The target is a bacterial PIN domain-containing protein.

Target sequence: MAFYLLDTGILIHIVRASALAVEIENKYSLSKPPNISLTSIISKAEILSFSVQRNWGDKNNEKLKDILRHIPIVDINYDKIIQKYAEIAAYSIGKHPTIKLPPGESASNLKDNDIWIASTASVLNAKLLTLDKDFLSLDKVFVDVVYIPQIPNK

Starting binder: MDKFAKKLKDAFKKRYSEMQQELDEMLENEGGIDIDELLKEFDDDDDDDFEDFEEDDDDPLDREEQIFIIGYRRFQRLFFKDVEKLLAEDD

Here is the predicted structure of the unmutated complex.
């Protein structure tokens, strides 16, 4: 059994039914028992904003609505997640009292939304599936990161 | 944290076992089960959009596959409620 937390980029590919989404499902079996795939309320907000920015039509928005109805969405308003956010945020700017940034890095490039997403995955012990290499600074420190390199124009 | 992870794993095992038992009962009573009526309970919870379509147009002769899909969606829904409860608990 694997728990996966899907970030915003992964959700976008699933909505579009891209070749990368097919490849990810073949490799990780995100929709097959006994695996569980979740997403964050932050990723829901981000993909809804992306839909507005790109002026998605009714077809794409109905696909998005269907996906968000069926994937469990984890809220951030839990003390465990809020406390993890404080810890990872301090780490990301080099101010964690005991855990230092990886060698060769002076600060993480993680944004506030990314820290919320990582905190959710960390508390759940979920594998974070992401296209964003900025999460790799947290890999094996706070969260198990499954980084999917994106190849443009497939 | 081993304690939260253990509770989560135990909740998963319980719900998965309950799903397997429910599926066995549904398959034994197949002639009495109205798949369309069960699907109405999950009007907004159809999981087909989450997408792995590599096997999977629904074949009318695959009534057993429809029953499995319904049972798995019920399991996911109940397990996620357990996840939310565990997240809300103080240690």
């Amino acid at each position: 059994m694997a728990f996966y937390l899907l970030d915003t980029g992964i959700l976008i590919h699933i909505v579009r039914a891209s070749a990368l989404a097919v490849e990810i499902e073949n490799k990780y079996s995100l929709s097959k028992p006994p695996n569980i795939s979740l997403t964050s309320i932050i990723s829901k907000a981000e993909i809804l904003s992306f839909s507005v920015q790109r002026n998605w039509g009714d077809k794409n928005n109905e696909k998005l609505k269907d996906i968000l109805r069926h994937i469990p969405i984890v809220d951030i308003n839990y003390d465990k997640i809020i406390q993890k956010y404080a810890e990872i945020a301090a780490y990301s700017i080099g101010k964690h009292p005991t855990i230092k940034l990886p060698p060769g890095e002076s600060a993480s490039n993680l944004k506030d939304n990314d820290i919320w997403i990582a905190s959710t995955a960390s508390v759940l012990n979920a594998k974070l599936l992401t296209l964003d290499k900025d999460f790799l600074s947290l890999d094996k420190v706070f969260v198990d990161v499954v980084y999917i390199p994106q190849i443009p124009n497939k | 944290m081993d304690k939260f992870a253990k509770k989560l794993k135990d909740a998963f095992k319980k719900r998965y076992s309950e799903m397997q038992q429910e599926l066995d009962e549904m398959l034994e009573n197949e002639g009495g089960i109205d798949i369309d009526e069960l699907l109405k309970e999950f009007d907004d919870d159809d999981d087909d959009d989450f997408e792995d379509f590599e096997e999977d147009d629904d074949d009318p002769l695959d009534r057993e596959e429809q029953i499995f899909i319904i049972g798995y969606r019920r399991f996911q829904r109940l397990f996620f409620k357990d996840v939310e409860k565990l997240l809300a608990e103080d240690d």

Nothing here is measured: every structure and outcome comes from a computational prediction.

## Variant 1

What happens when the binder takes Tyr16Phe + Leu87Ile, in helices 1 and 4?

Prediction: The variant comes out behind the starting design, which remains the incumbent, the best design so far. Tyr16 only grazes target Pro33, whereas Phe16 rests against Pro33 and Pro34. Ile87 keeps leucine's contacts with target Tyr78 and Leu124 and adds a backbone hydrogen bond to Lys80, but loses Ile81. Binder Phe4 also leaves target Lys80. The lost packing may outweigh the gains.

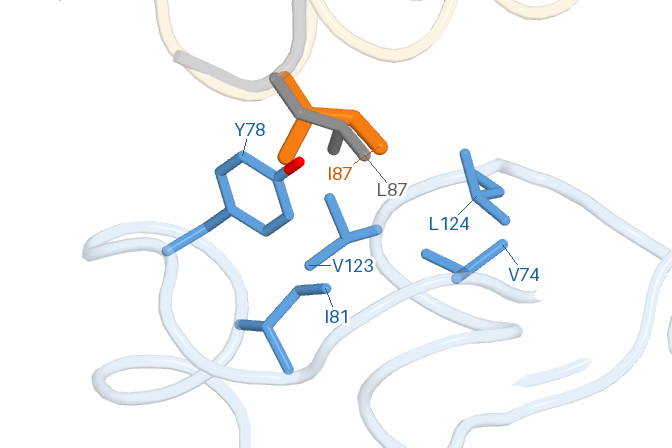
Leu87Ile, with the old side chain gray, the new one orange, and target residues including Tyr78, Ile81 and Leu124 blue. Here and below, any dashes link polar atoms that lie close in one sampled model; the discussion ignores those that don't recur across predictions.

## Variant 2

How do two serines in helix 1, Phe4Ser + Ala5Ser, fare?

Prediction: They are predicted to impair binding. The Phe4 ring covers target Lys80, Val123 and Leu124, while Ser4 merely brushes the first two. Ser5 packs against and hydrogen-bonds to target Asn125, which alanine hardly reaches, but this apparently cannot replace the ring's nonpolar surface.

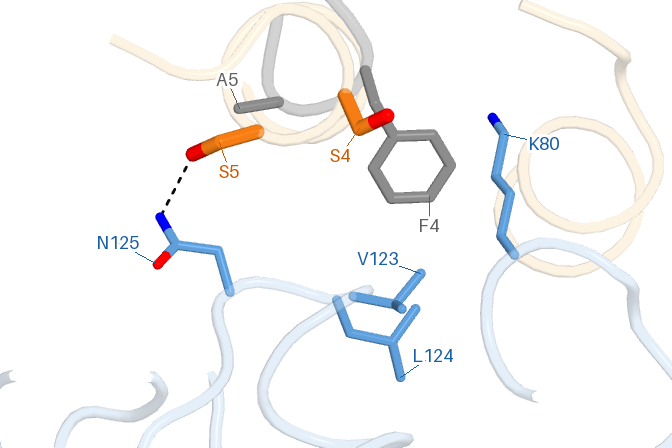
Phe4Ser + Ala5Ser beside target Lys80, Val123, Leu124 and Asn125.

## Variant 3

What about Phe79Gln + Ala88Val, both in helix 4?

Prediction: This pair falls far behind, with no reliable placement on the target. In the incumbent, Phe79 lies against target Phe3 and Ile36, and Ala88 against target Tyr78. Polar glutamine may suit that greasy patch poorly, or the bulkier valine may crowd the tyrosine.

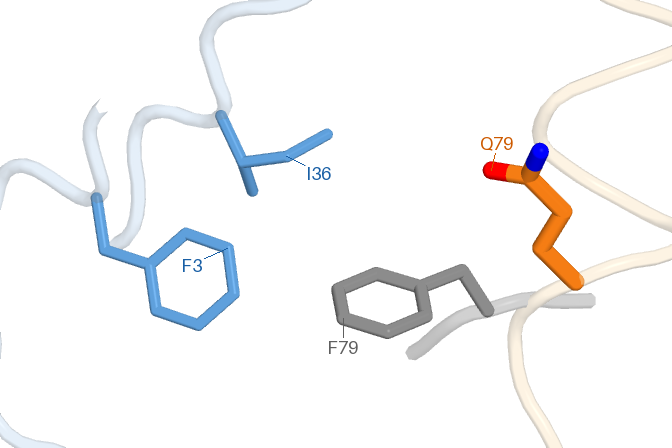
Phe79Gln laid onto the incumbent's pose, near target Phe3 and Ile36.

## Variant 4

Ala5Gln + Leu87Arg puts longer, polar side chains in helices 1 and 4. What follows?

Prediction: Binding is predicted to be greatly impaired, and the pose is too uncertain to read new contacts. Ala5 scarcely meets target Asn125, but Leu87 nestles among target Tyr78, Ile81 and Leu124. Burying arginine's charge there would plausibly be costly, though the swaps are not tested apart.

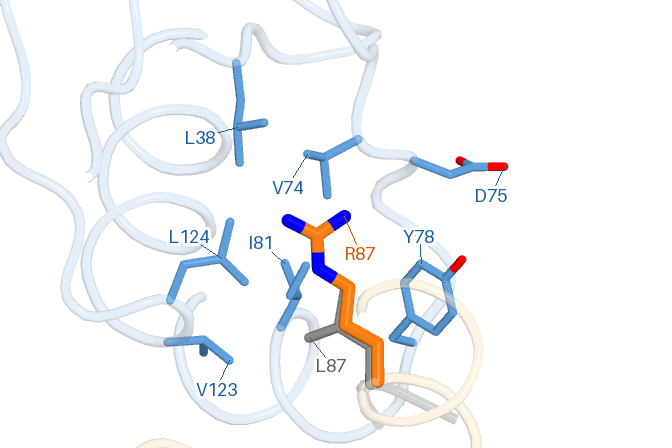
Leu87Arg laid onto the incumbent's pose, with target residues including Tyr78, Ile81 and Leu124.

## Variant 5

Where does Phe50Leu + Leu86Lys, in a loop and helix 4, land?

Prediction: It lands far behind the incumbent, without a dependable pose. Phe50 has no stable contact with the target, and Leu86 only skims target Lys80, so the contacts do not explain the drop.

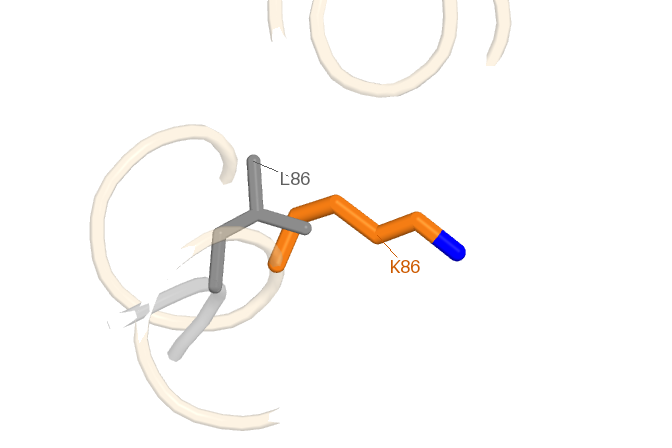
Leu86Lys laid onto the incumbent's pose, with no target residue close enough to draw.

## Variant 6

Phe4Ile + Leu87Val keeps both positions hydrophobic. How does it compare?

Prediction: It comes out far behind, and the model cannot settle on a binding arrangement. Phe4 and Leu87 normally cover neighboring surfaces that meet at target Leu124. Both replacements are smaller and branch close to the backbone, suggesting that reach and shape matter as well as hydrophobicity.

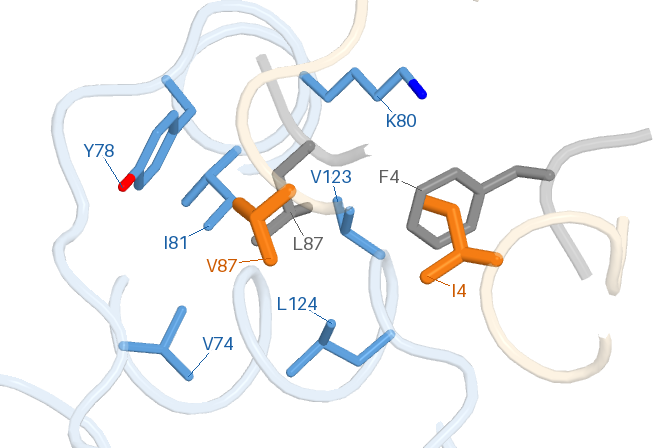
Phe4Ile + Leu87Val with target residues including Tyr78, Lys80, Ile81 and Leu124.

## Variant 7

What is the effect of Phe12Tyr + Phe80Glu, in helices 1 and 4?

Prediction: The pair is predicted to improve binding and becomes the incumbent. Tyr12 retains the ring's contacts with target Met1, Pro34 and Ile36, adds Phe3, and hydrogen-bonds to the Pro34 backbone. Glu80 stays against target Pro72, trading phenylalanine's packing on Ile73 and Val74 for a hydrogen bond to the Ile73 backbone.

The pose shifts, bringing binder Lys9 onto target Met1 and Phe3, and binder Tyr16 onto target Pro33. Binder Tyr72 loses its bond to the target's Asn35 backbone, and binder Leu87 leaves target Leu124. Satisfying backbone groups beside nonpolar patches may explain the gain, but neither swap can be credited alone.

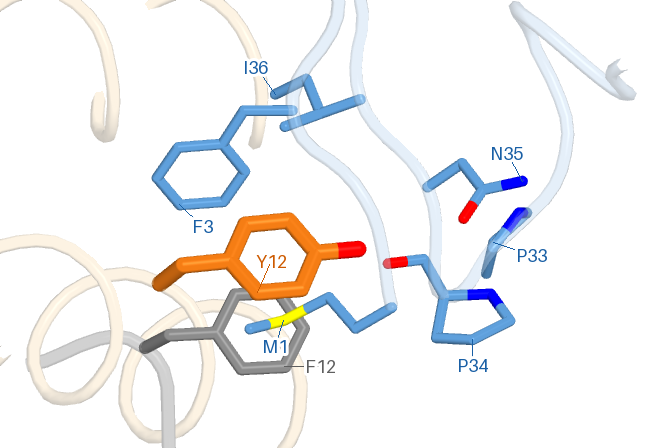
Phe12Tyr among target residues including Met1, Phe3, Pro34 and Ile36.

## Variant 8

Tyr16Arg + Glu51Lys adds positive charge to helices 1 and 3. With what result?

Prediction: The variant falls far behind the new incumbent. Arg16 contacts target Pro33 as tyrosine does, and neither residue at binder position 51 holds a target contact. Binder Asp45 gains a salt bridge to target Arg69, while binder Asp91 loses one to target Lys80. Binder Gln76 exchanges packing on target Pro72 for a bond to the His70 backbone. These mixed changes do not clearly account for so large a loss.

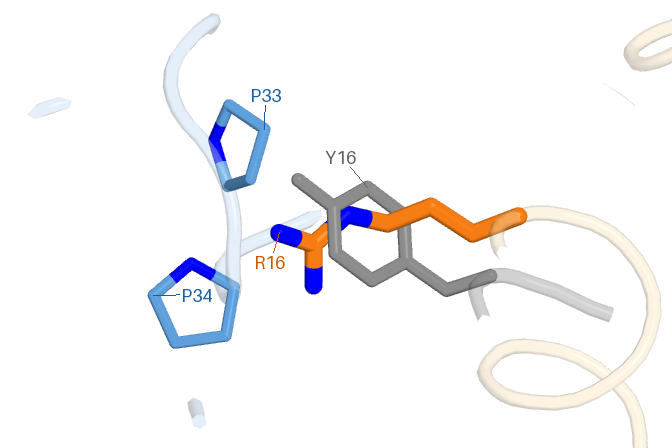
Tyr16Arg beside target Pro33 and Pro34.

## Variant 9

What if the same positions take Tyr16Phe + Glu51Phe?

Prediction: The variant comes out about level, and the incumbent stays. Phe16 keeps the contact with target Pro33, while binder position 51 still has no steady partner. The tyrosine hydroxyl seems dispensable for covering proline's nonpolar ring.

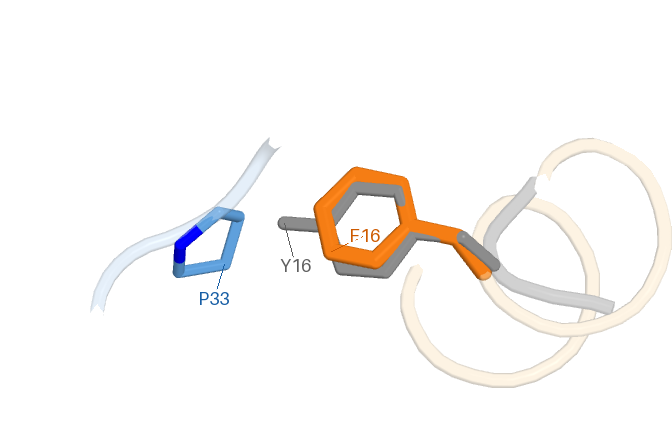
Tyr16Phe next to target Pro33.

## Variant 10

How does Glu84His + Asp91Gln, in helix 4 and the tail beyond it, fare?

Prediction: It comes out ahead, and both swaps join the incumbent. Glu84 hardly reaches target Tyr78, but His84 packs against target Asp75 and Tyr78 and hydrogen-bonds to the backbones of Ile73 and Asp75. Gln91 gives up aspartate's salt bridge with target Lys80, settling against Tyr78 and Asp79 and bonding to the latter's backbone.

Binder Asp90 takes over the salt bridge, and binder Glu80 and Val83 gain packing on target Ile73 and Val74, respectively. Binder Phe4 loses target Leu124, and binder Glu89 its backbone bond to target Lys80. Together, the swaps may work by replacing acids near target aspartates with hydrogen-bond donors.

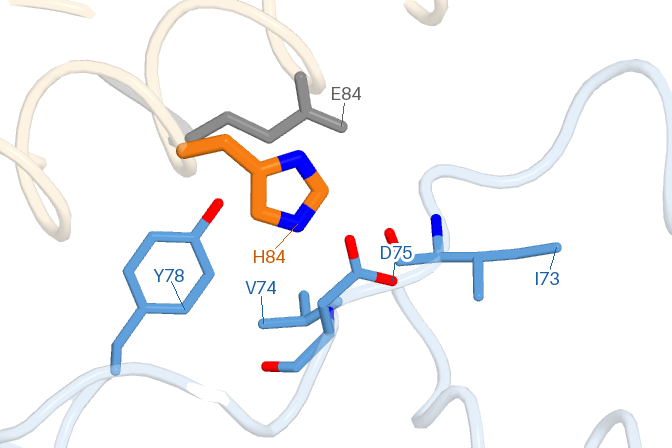
Glu84His with target Ile73, Val74, Asp75 and Tyr78.

## Variant 11

What does Lys9Met + Glu51Lys, in helices 1 and 3, do?

Prediction: Modelled binding is essentially unchanged, and neither swap is kept. Met9 touches target Met1 and Phe3 just as lysine does, suggesting that this contact needs a long side chain more than a charge. Binder Glu80 loses its packing on target Ile73. Binder Lys51 finds no stable partner, and its tolerance here hints, without proof, that Arg16 is the trouble in variant 8.

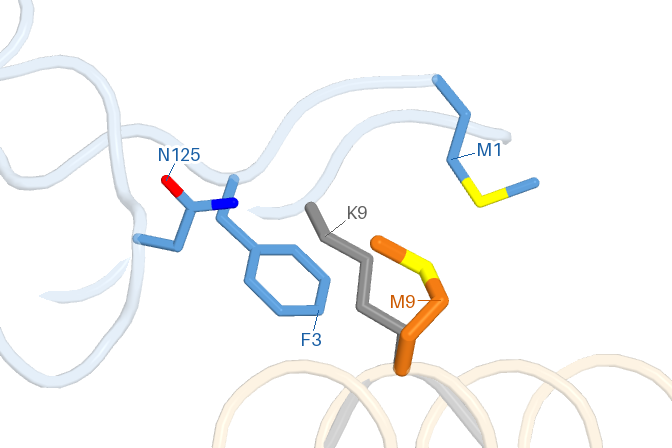
Lys9Met near target Met1, Phe3 and Asn125.

## Variant 12

And Phe50Met + Ile69Asn, in a loop and helix 4?

Prediction: This variant roughly ties with the incumbent and is set aside. Neither position engages the target steadily before or after, which fits the lack of change.

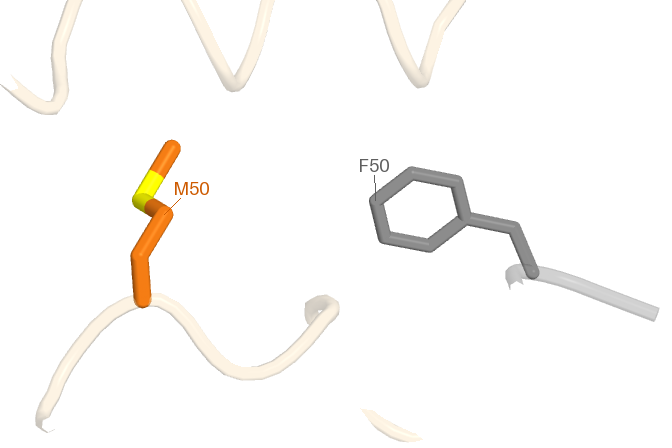
Phe50Met, with the old binder laid onto the new pose and no target residue near enough to draw.

## Variant 13

How does the binder respond to Phe4His + Glu80Ser, in helices 1 and 4?

Prediction: These swaps are predicted to impair binding. His4 preserves the contacts with target Lys80 and Val123, though with a more polar ring. Ser80 still meets target Pro72 but loses both the packing and the hydrogen bond at Ile73, probably because it is too short. The salt bridge from binder Asp90 to target Lys80 also disappears. Either swap could be responsible.

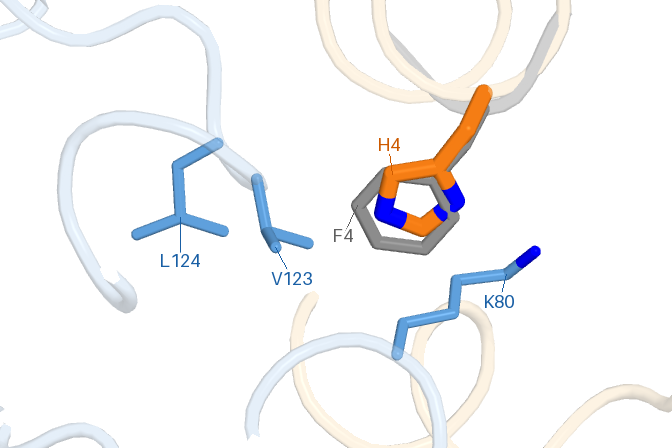
Phe4His beside target Lys80, Val123 and Leu124.

## Variant 14

What comes of Lys9Met + Tyr16Leu, both in helix 1?

Prediction: It finishes about even, leaving the incumbent in place. Met9 again matches lysine's contacts, and Leu16 touches target Pro34 as well as Pro33. Binder Tyr72 and Phe79 pick up target Ser31 and Leu38, respectively, while binder Glu80 loses packing on target Ile73. Position 16 apparently does not require an aromatic ring.

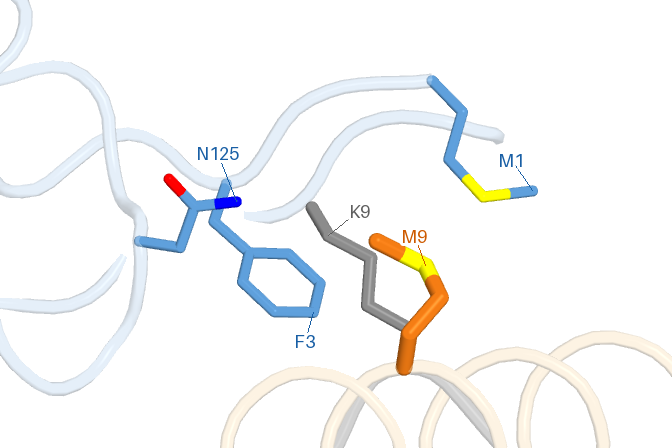
Lys9Met with target Met1, Phe3 and Asn125.

## Variant 15

Where does Phe68Tyr + Leu87Val, both in helix 4, stand?

Prediction: It comes out behind the incumbent. Phe68 rests on target Pro33, which Tyr68 only grazes. Val87 keeps leucine's contacts with target Tyr78 and Ile81. Binder Phe4 regains target Leu124, and binder Tyr12 adds packing and a hydrogen bond at target Asn35. However, binder Tyr72 and Glu80 lose packing on target Pro33 and Ile73, respectively. Poorer coverage of that proline, valine's smaller size, or both may be to blame.

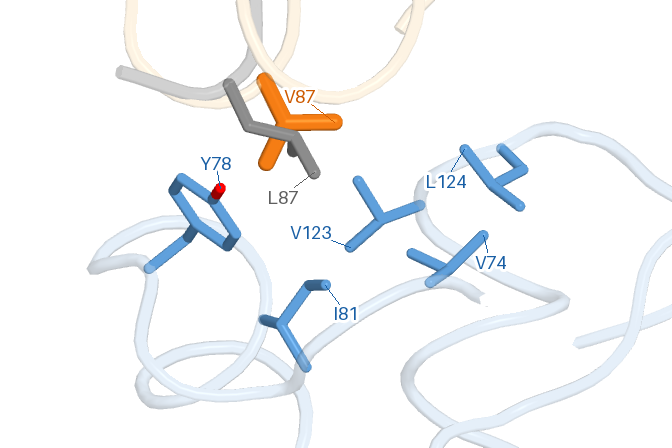
Leu87Val among target residues including Tyr78, Ile81 and Leu124.

## What the target favors

The best design overall is variant 10, which carries Phe12Tyr + Phe80Glu + Glu84His + Asp91Gln and comes out far ahead of the start in the prediction, with a confidently modelled interface.

Final binder: MDKFAKKLKDAYKKRYSEMQQELDEMLENEGGIDIDELLKEFDDDDDDDFEDFEEDDDDPLDREEQIFIIGYRRFQRLFEKDVHKLLAEDQ

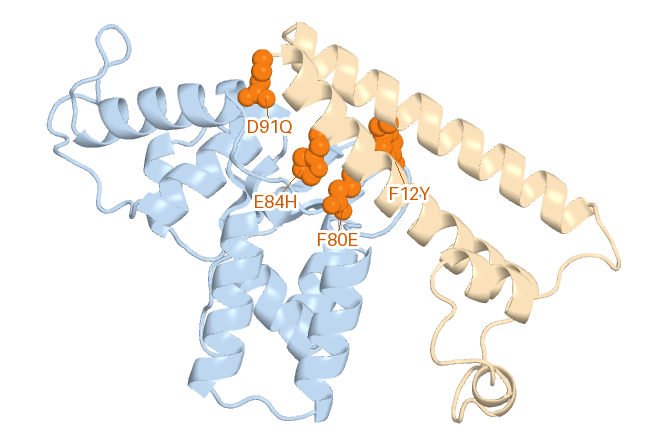
The final complex, with the target pale blue, the binder pale orange, and side chains that differ from the start as orange spheres.

The predictions favor a nonpolar face built from binder helices 1 and 4. Phe4 covers target Lys80 and Val123, and binder Leu87 fits against target Tyr78 and Ile81. Binder Leu8, Phe75 and Phe79 share the target's Phe3 and Ile36 patch, while binder Tyr16, Phe68 and Tyr72 surround target Pro33. Position 16 appears to accept phenylalanine or leucine too, and position 9 either lysine or methionine.

Around that face, they favor side chains that can hydrogen-bond to the target's backbone: tyrosine at 12, glutamate at 80, histidine at 84 and glutamine at 91, with an acid nearby to pair with target Lys80.

They disfavor variants with smaller or more polar residues at 4 and 79, isoleucine, valine or arginine at 87, arginine at 16, tyrosine at 68, serine at 80, or Phe50Leu + Leu86Lys. Because every swap is tried with a partner, these single-position preferences remain inferences.